# A nanobody against a BolA family protein

A leucine projects from a helix of the target, a BolA family protein from Pseudomonadota, and the starting nanobody gathers side chains around it. An arginine lies close by, and the site extends along the helix and onto a β-strand. The structures and binding effects described here are computed estimates that only experiments could confirm.

Target sequence: MNNSQRLERMQQLIQDALKPTQLEIIDDSHKHIGHAGARDGKGHFTVIIQSEALEGKRMLQQHRAVYDALGDMMETDIHALAIKVIK

Starting nanobody: DVQLVESGGGLVQAGGSLRLSCAASGFTVNDDLMYWGRQAPGKGREWVSGIEAGSDYTAYASSVKGRFTISRDNAKNTLYLQMNNLKPEDTALYYCARTVEIEDGGYLAYWGQGTQVTVSS

Modelled complex:
Amino acid sequence: MNNSQRLERMQQLIQDALKPTQLEIIDDSHKHIGHAGARDGKGHFTVIIQSEALEGKRMLQQHRAVYDALGDMMETDIHALAIKVIK
Amino acid sequence: DVQLVESGGGLVQAGGSLRLSCAASGFTVNDDLMYWGRQAPGKGREWVSGIEAGSDYTAYASSVKGRFTISRDNAKNTLYLQMNNLKPEDTALYYCARTVEIEDGGYLAYWGQGTQVTVSS
Repeated sequence: MNNSQRLERMQQLIQDALKPTQLEIIDDSHKHIGHAGARDGKGHFTVIIQSEALEGKRMLQQHRAVYDALGDMMETDIHALAIKVIK
Repeated sequence: DVQLVESGGGLVQAGGSLRLSCAASGFTVNDDLMYWGRQAPGKGREWVSGIEAGSDYTAYASSVKGRFTISRDNAKNTLYLQMNNLKPEDTALYYCARTVEIEDGGYLAYWGQGTQVTVSS
């Protein structure tokens, strides 16, 4: 799976699970040259998200919701994930 | 520099108990949001339990609620998962993770290597 396909699939999974009002997914893999993720063929991604599904929840629950939405991609395609929740 | 080392796994009979440990170095466990996840063959990766930075707020997956307890010992810089009334479906490689704030206001997760828990019937 190439990076464009990874971003598209991540977007679809998060869209379906969390119905975000804002969603941006950034491939940060090359910003972390020498990071273990770059060496194993997996990526480093940043998810920037605003969603009613996350409103009023504690950060722990917000991050869990994103991890759950991405499911198996957390093992197969993602070496590192950053999450930014916009209020 | 930053390390997470899980231990305490093993083989246990159903109904038994185990306590997993996650020894941290390079950071203070109380300063970060931390959690346990697990990976079983054919089941994918599952979020299990988390504990917030600087507080006692905890949360659990429905599959483990009432049986598992997450805690930390700041003096030992160690995260724990007490697992009681274990079931065969709890068999998995258990990972601890830390979540750390990065420059642009996001939060990045790091995982340890994991410790194997096998529950026999």

Numbering is sequential along each chain and follows no antibody scheme. That leucine, target L60, meets binder L33, W47 and E52, while target R58 meets binder E52 and Y57. The binder's CDR3 loop forms backbone hydrogen bonds with target strand residues L81 and I83. Each design is made from, and compared with, the best sequence so far, called the parent sequence.

1. Y to E at position 57 is predicted to be very harmful. In the parent sequence, this CDR2 tyrosine rests against target R58; with glutamate, no reliable binding pose emerges. Although glutamate could pair with arginine, its charge appears to be a poor substitute for a broad ring. Tyrosine stays.

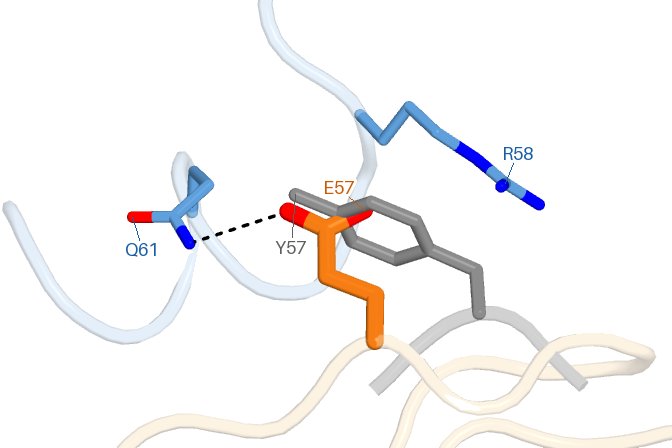
Y to E at position 57 is shown near target R58 and Q61, with the old side chain gray, the new one orange and target residues blue. In every panel, a dashed line is a polar contact in that particular model; the text goes by what most predictions agree on, which may be fewer bonds.

2. Y to Q at position 110 is predicted to be harmless, with no real gain. Neither side chain at this CDR3 position makes lasting contact with the target, which probably explains the tolerance. Binder R45 picks up a contact with target E75, but the mutation is not carried forward.

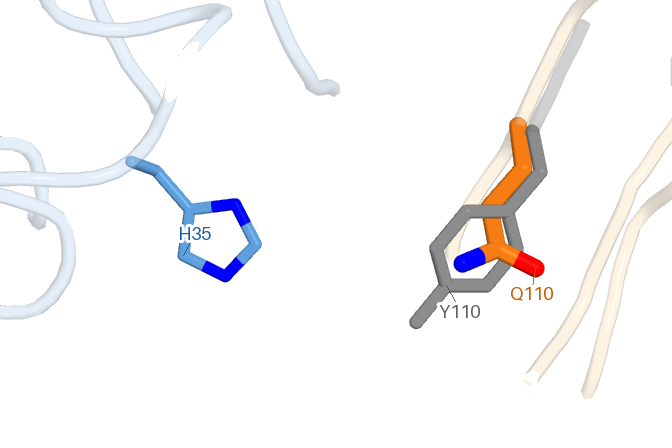
Y to Q at position 110 is shown with target H35.

3. Y to L at position 57 and G to M at position 106 are together predicted to be harmful. The first removes the ring lying against target R58, and the second adds a side chain where a CDR3 glycine only grazes target I83 and K84. The complex cannot be modelled with confidence, and the blame cannot be assigned to either mutation alone. Both are dropped.

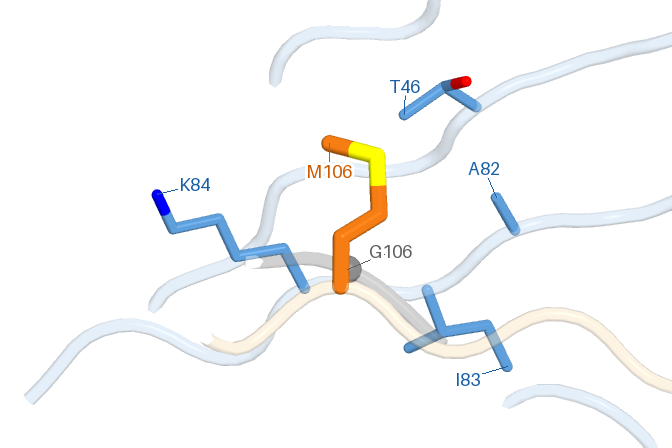
G to M at position 106 is shown with target T46, A82, I83 and K84.

4. G to L at position 106 is predicted to be helpful. Where glycine hardly reaches the target's strand, leucine lies against A82, I83 and K84, and binder R45 also gains contact with target E75. The new side chain plausibly buries nonpolar surface beside the backbone hydrogen bonds of CDR3. This design becomes the parent sequence.

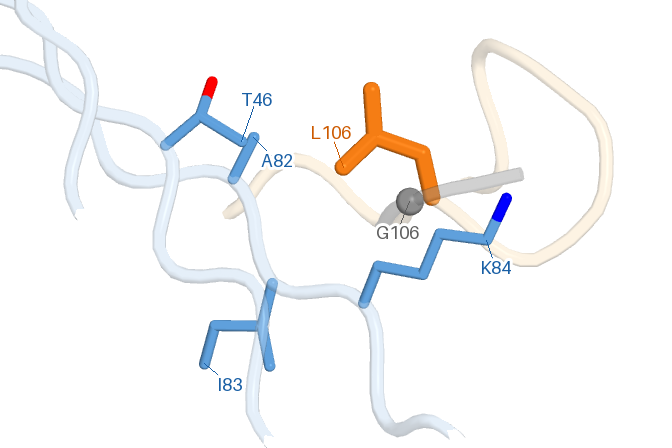
G to L at position 106 is shown with target T46, A82, I83 and K84.

5. For A to L at position 59, the predicted effect is neutral. This CDR2 alanine just brushes target L60, whereas leucine contacts both L60 and Q61, and binder E52 gains a hydrogen bond to the L60 backbone. The added contacts bring no clear benefit, so alanine remains.

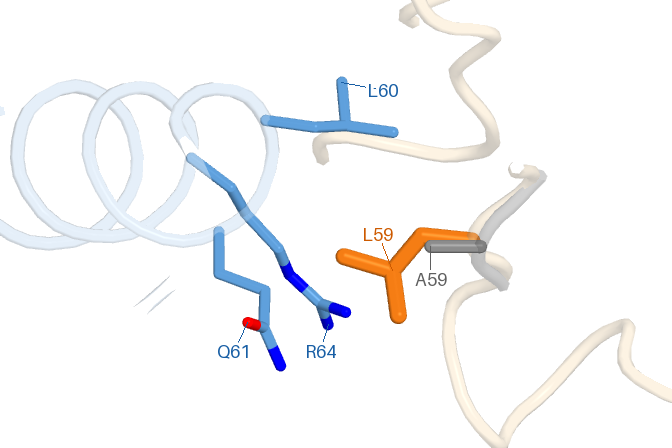
A to L at position 59 is shown beside target L60, Q61 and R64.

6. G to I at position 50, in CDR2, is predicted to be harmful. Isoleucine presses on target L60, which glycine scarcely reaches, but binder L33 loses target M59 and L60, and binder Y35 loses target Y67. The branched side chain seems to gain its contact by displacing CDR1. Glycine is retained.

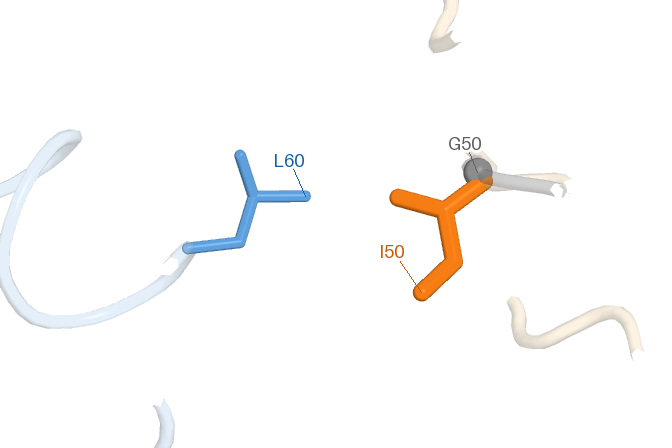
G to I at position 50 is shown with target L60, the old binder overlaid on the new pose.

7. Changing Y to V at position 107 is predicted to be severely harmful. The CDR3 tyrosine lies against target M59 and H63 while its backbone bonds to that of I83, linking helix and strand. Valine yields no dependable pose, perhaps because it is too short to reach the helix. The parent sequence stands.

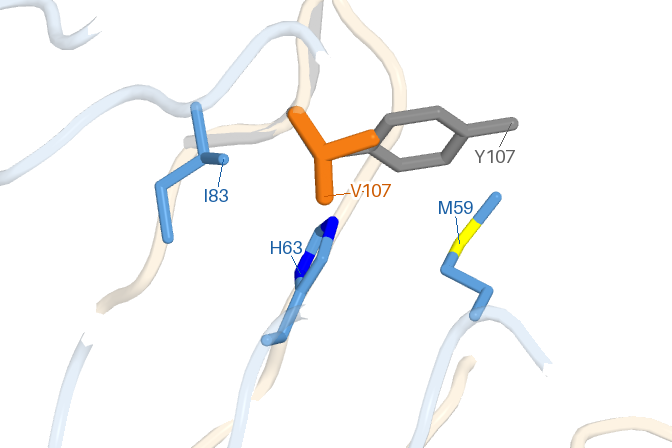
Y to V at position 107 is shown with target M59, H63 and I83.

8. Y to I at position 57 is predicted to be harmful. In the parent sequence, tyrosine contacts target R58 and L60 and hydrogen-bonds to Q61; isoleucine keeps only R58. New contacts from binder Y60 to target R64 and from binder L108 to target L81 do not compensate. Hydrophobicity alone seems unable to replace the ring and hydroxyl, and tyrosine stays.

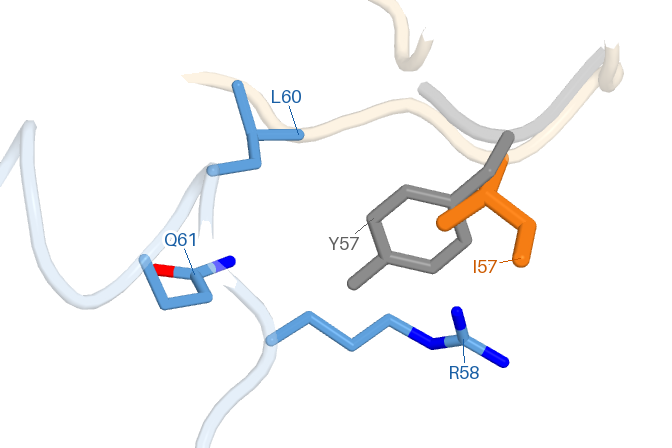
Y to I at position 57 is shown near target R58, L60 and Q61.

9. E to Y at position 52 is predicted to do great harm. The CDR2 glutamate lies against target R58 and L60 and forms a salt bridge with R58, while tyrosine only skims both. Binder Y57 trades its hold on target L60 and Q61 for a hydrogen bond to R58, and more distant contacts shift too. Loss of the charge pair is a likely cause, and the mutation is discarded.

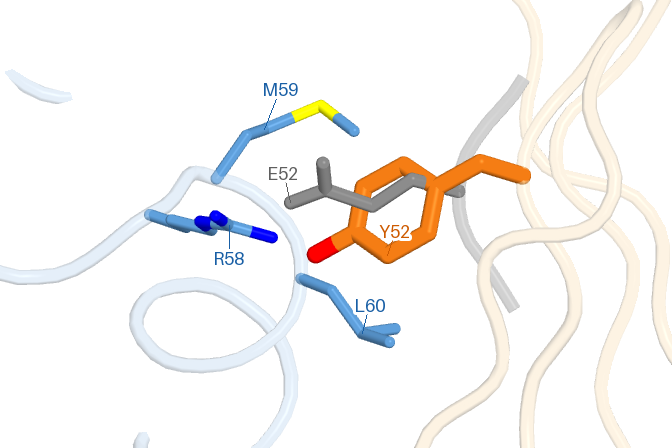
E to Y at position 52 is shown with target R58, M59 and L60.

10. L to W at position 33 is predicted to be harmless but no improvement. Both residues contact target M59 and L60 from CDR1, and elsewhere binder R45 loses target E75. The position apparently has room for a large ring without rewarding it, so the parent sequence is unchanged.

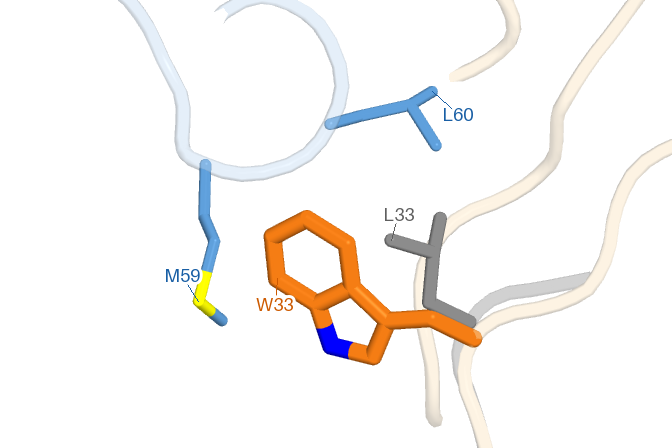
L to W at position 33 is shown beside target M59 and L60.

11. L to N at position 33, combined with D to P at position 104, is predicted to be helpful. Asparagine keeps target L60 but gives up M59, and proline, like aspartate before it, only grazes target K84. These contacts do not explain the gain. Proline might stiffen CDR3, but neither mutation is tested alone. Both enter the parent sequence, joining L106.

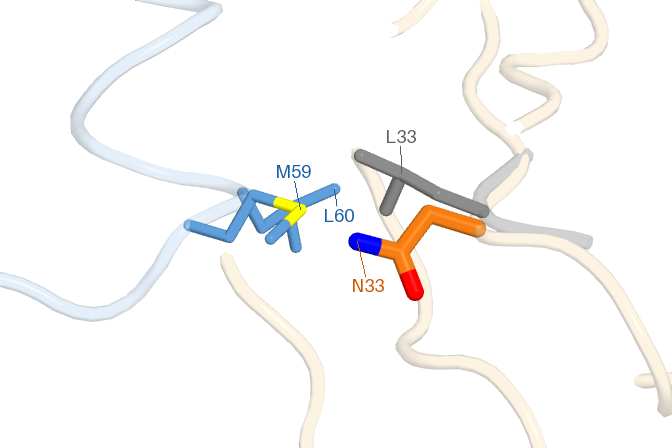
L to N at position 33 is shown beside target M59 and L60.

12. L to W at position 106 is predicted to be very harmful. Tryptophan keeps target K84 but leaves A82 and I83 for T46 and I48, and binder N33 loses target L60. The indole is probably too large to sit along the strand as leucine does. Leucine is kept.

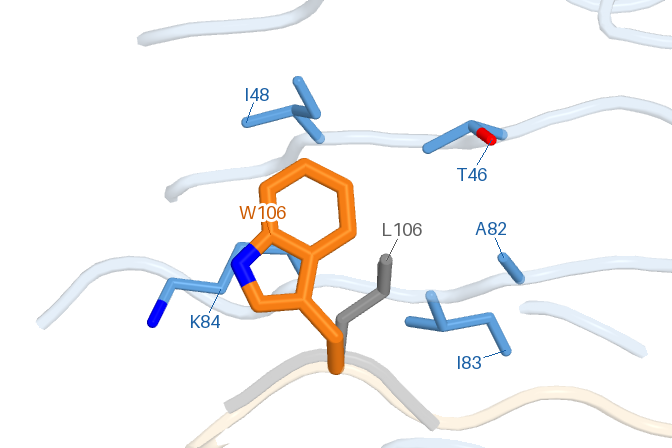
L to W at position 106 is shown with target T46, I48, A82, I83 and K84.

13. Together, D to Y at position 32 and Y to F at position 107 are predicted to be harmful. Position 32, in CDR1, has no persistent target contact either way, and phenylalanine preserves the contacts with target M59 and H63 and the backbone bond to I83. The contacts thus leave the loss unexplained, and either mutation could be responsible. Neither is adopted.

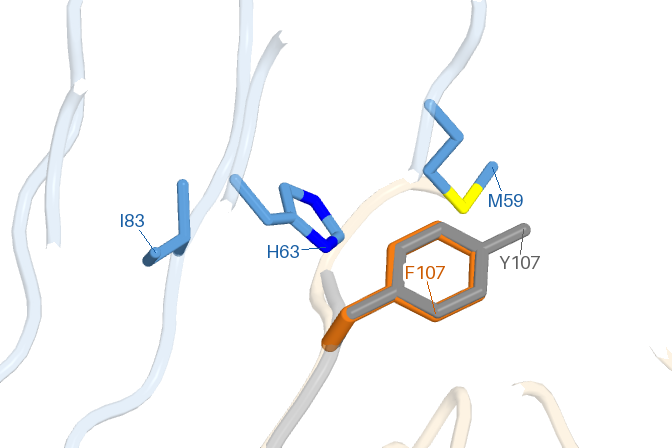
Y to F at position 107 is shown with target M59, H63 and I83.

14. A to L at position 59, made in the current parent sequence, is predicted to be harmless, again without benefit. Leucine exchanges a faint touch on target L60 for contact with Q61, while binder Y57 loses its hydrogen bond to that glutamine. The two changes may cancel, and alanine stays.

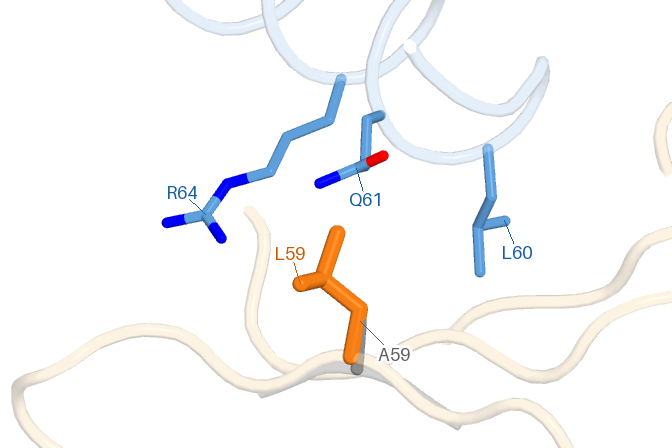
A to L at position 59 is shown near target L60, Q61 and R64.

15. E to Y at position 52, also revisited in this parent sequence, is predicted to be very harmful. This time no trustworthy pose is found. A neutral ring cannot form the salt bridge with target R58, and the repeated result strengthens the inference that this pairing matters. Glutamate remains.

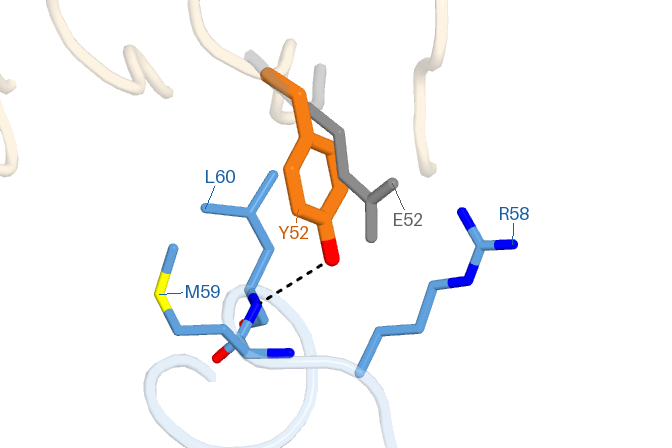
E to Y at position 52 is shown near target R58, M59 and L60.

16. Y to R at position 35, in CDR1, is predicted to be severely harmful. Arginine keeps the contact with target Y67 and even adds a hydrogen bond to it, so lost contacts are not the explanation. Replacing an aromatic pairing with a partly buried charge may cost more than the bond returns. The mutation is dropped.

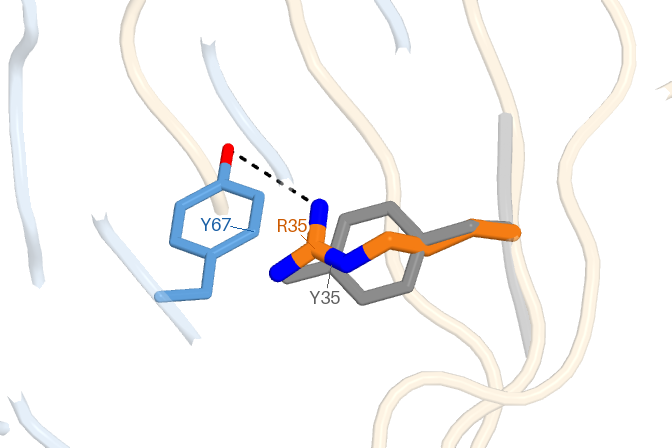
Y to R at position 35 is shown with target Y67.

17. G to S at position 50 is predicted to be very harmful. Serine, like glycine, hardly meets target L60, but binder E52 and Y57 both lose contact with that leucine. Since even this small side chain fares badly, as does isoleucine, the position may depend on glycine's backbone freedom or on the space it leaves. Glycine stays.

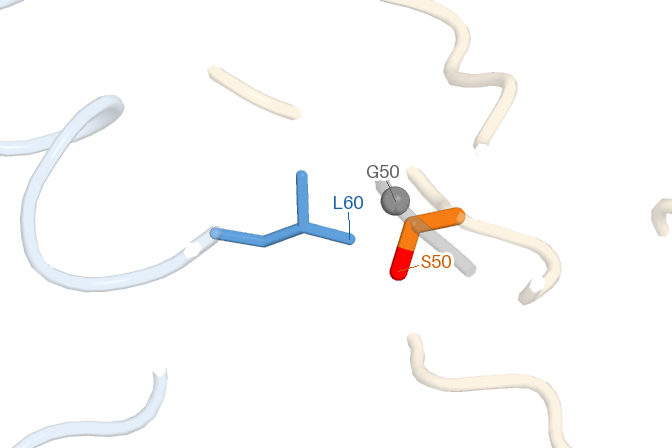
G to S at position 50 is shown with target L60.

18. Y to M at position 35 with E to W at position 52 is predicted to do great harm. The pair removes both the ring against target Y67 and the charge opposite target R58, and no reliable pose results. The earlier designs at position 52 suggest that losing glutamate could suffice, leaving methionine's effect unknown. Neither mutation is kept.

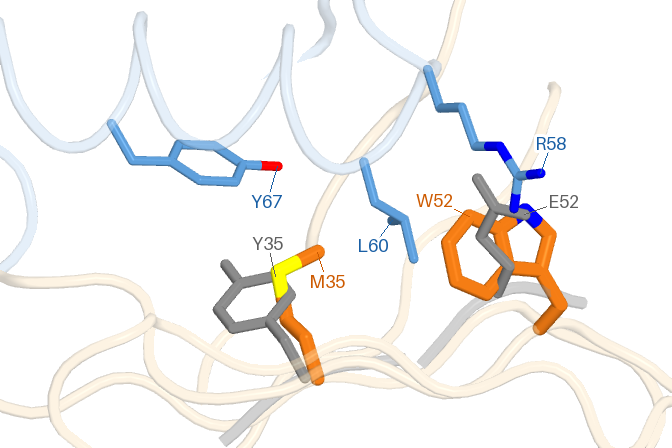
Y to M at position 35 and E to W at position 52 are shown with target R58, L60 and Y67.

The best overall is design 11, which carries L to N at position 33, D to P at position 104 and G to L at position 106. It is predicted to be a large improvement on the starting nanobody, and its interface is modelled with moderate confidence.

Final nanobody: DVQLVESGGGLVQAGGSLRLSCAASGFTVNDDNMYWGRQAPGKGREWVSGIEAGSDYTAYASSVKGRFTISRDNAKNTLYLQMNNLKPEDTALYYCARTVEIEPGLYLAYWGQGTQVTVSS

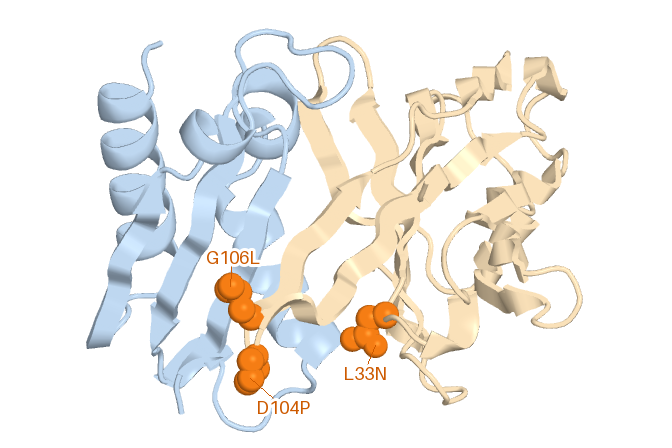
The final complex is shown with the target pale blue, the binder pale orange and the side chains that differ from the start as orange spheres.

Around target R58 and L60, the predictions favor a binder with glutamate at position 52 for the salt bridge, tyrosine at 57 for packing and a hydrogen bond to target Q61, and glycine at 50. Binder Y35 suits target Y67. Along the target's strand, they favor a medium-sized hydrophobic side chain, leucine, at 106, and tyrosine at 107 reaching across to target M59 and H63. The backbones of binder Y107 and A109 pair with target I83 and L81. Framework residues Q39, R45, W47 and W111 also line the modelled interface, though no mutation tests them.

Binder N33 and P104 are favored as a pair, while positions 59 and 110 tolerate the mutations tried without gain. The predictions argue against an aromatic residue at 52, loss of the ring at 57 or 107, a side chain at 50, arginine at 35 and tryptophan at 106. They also give little reason to add a contact when it disturbs the binder residues already gathered around target L60.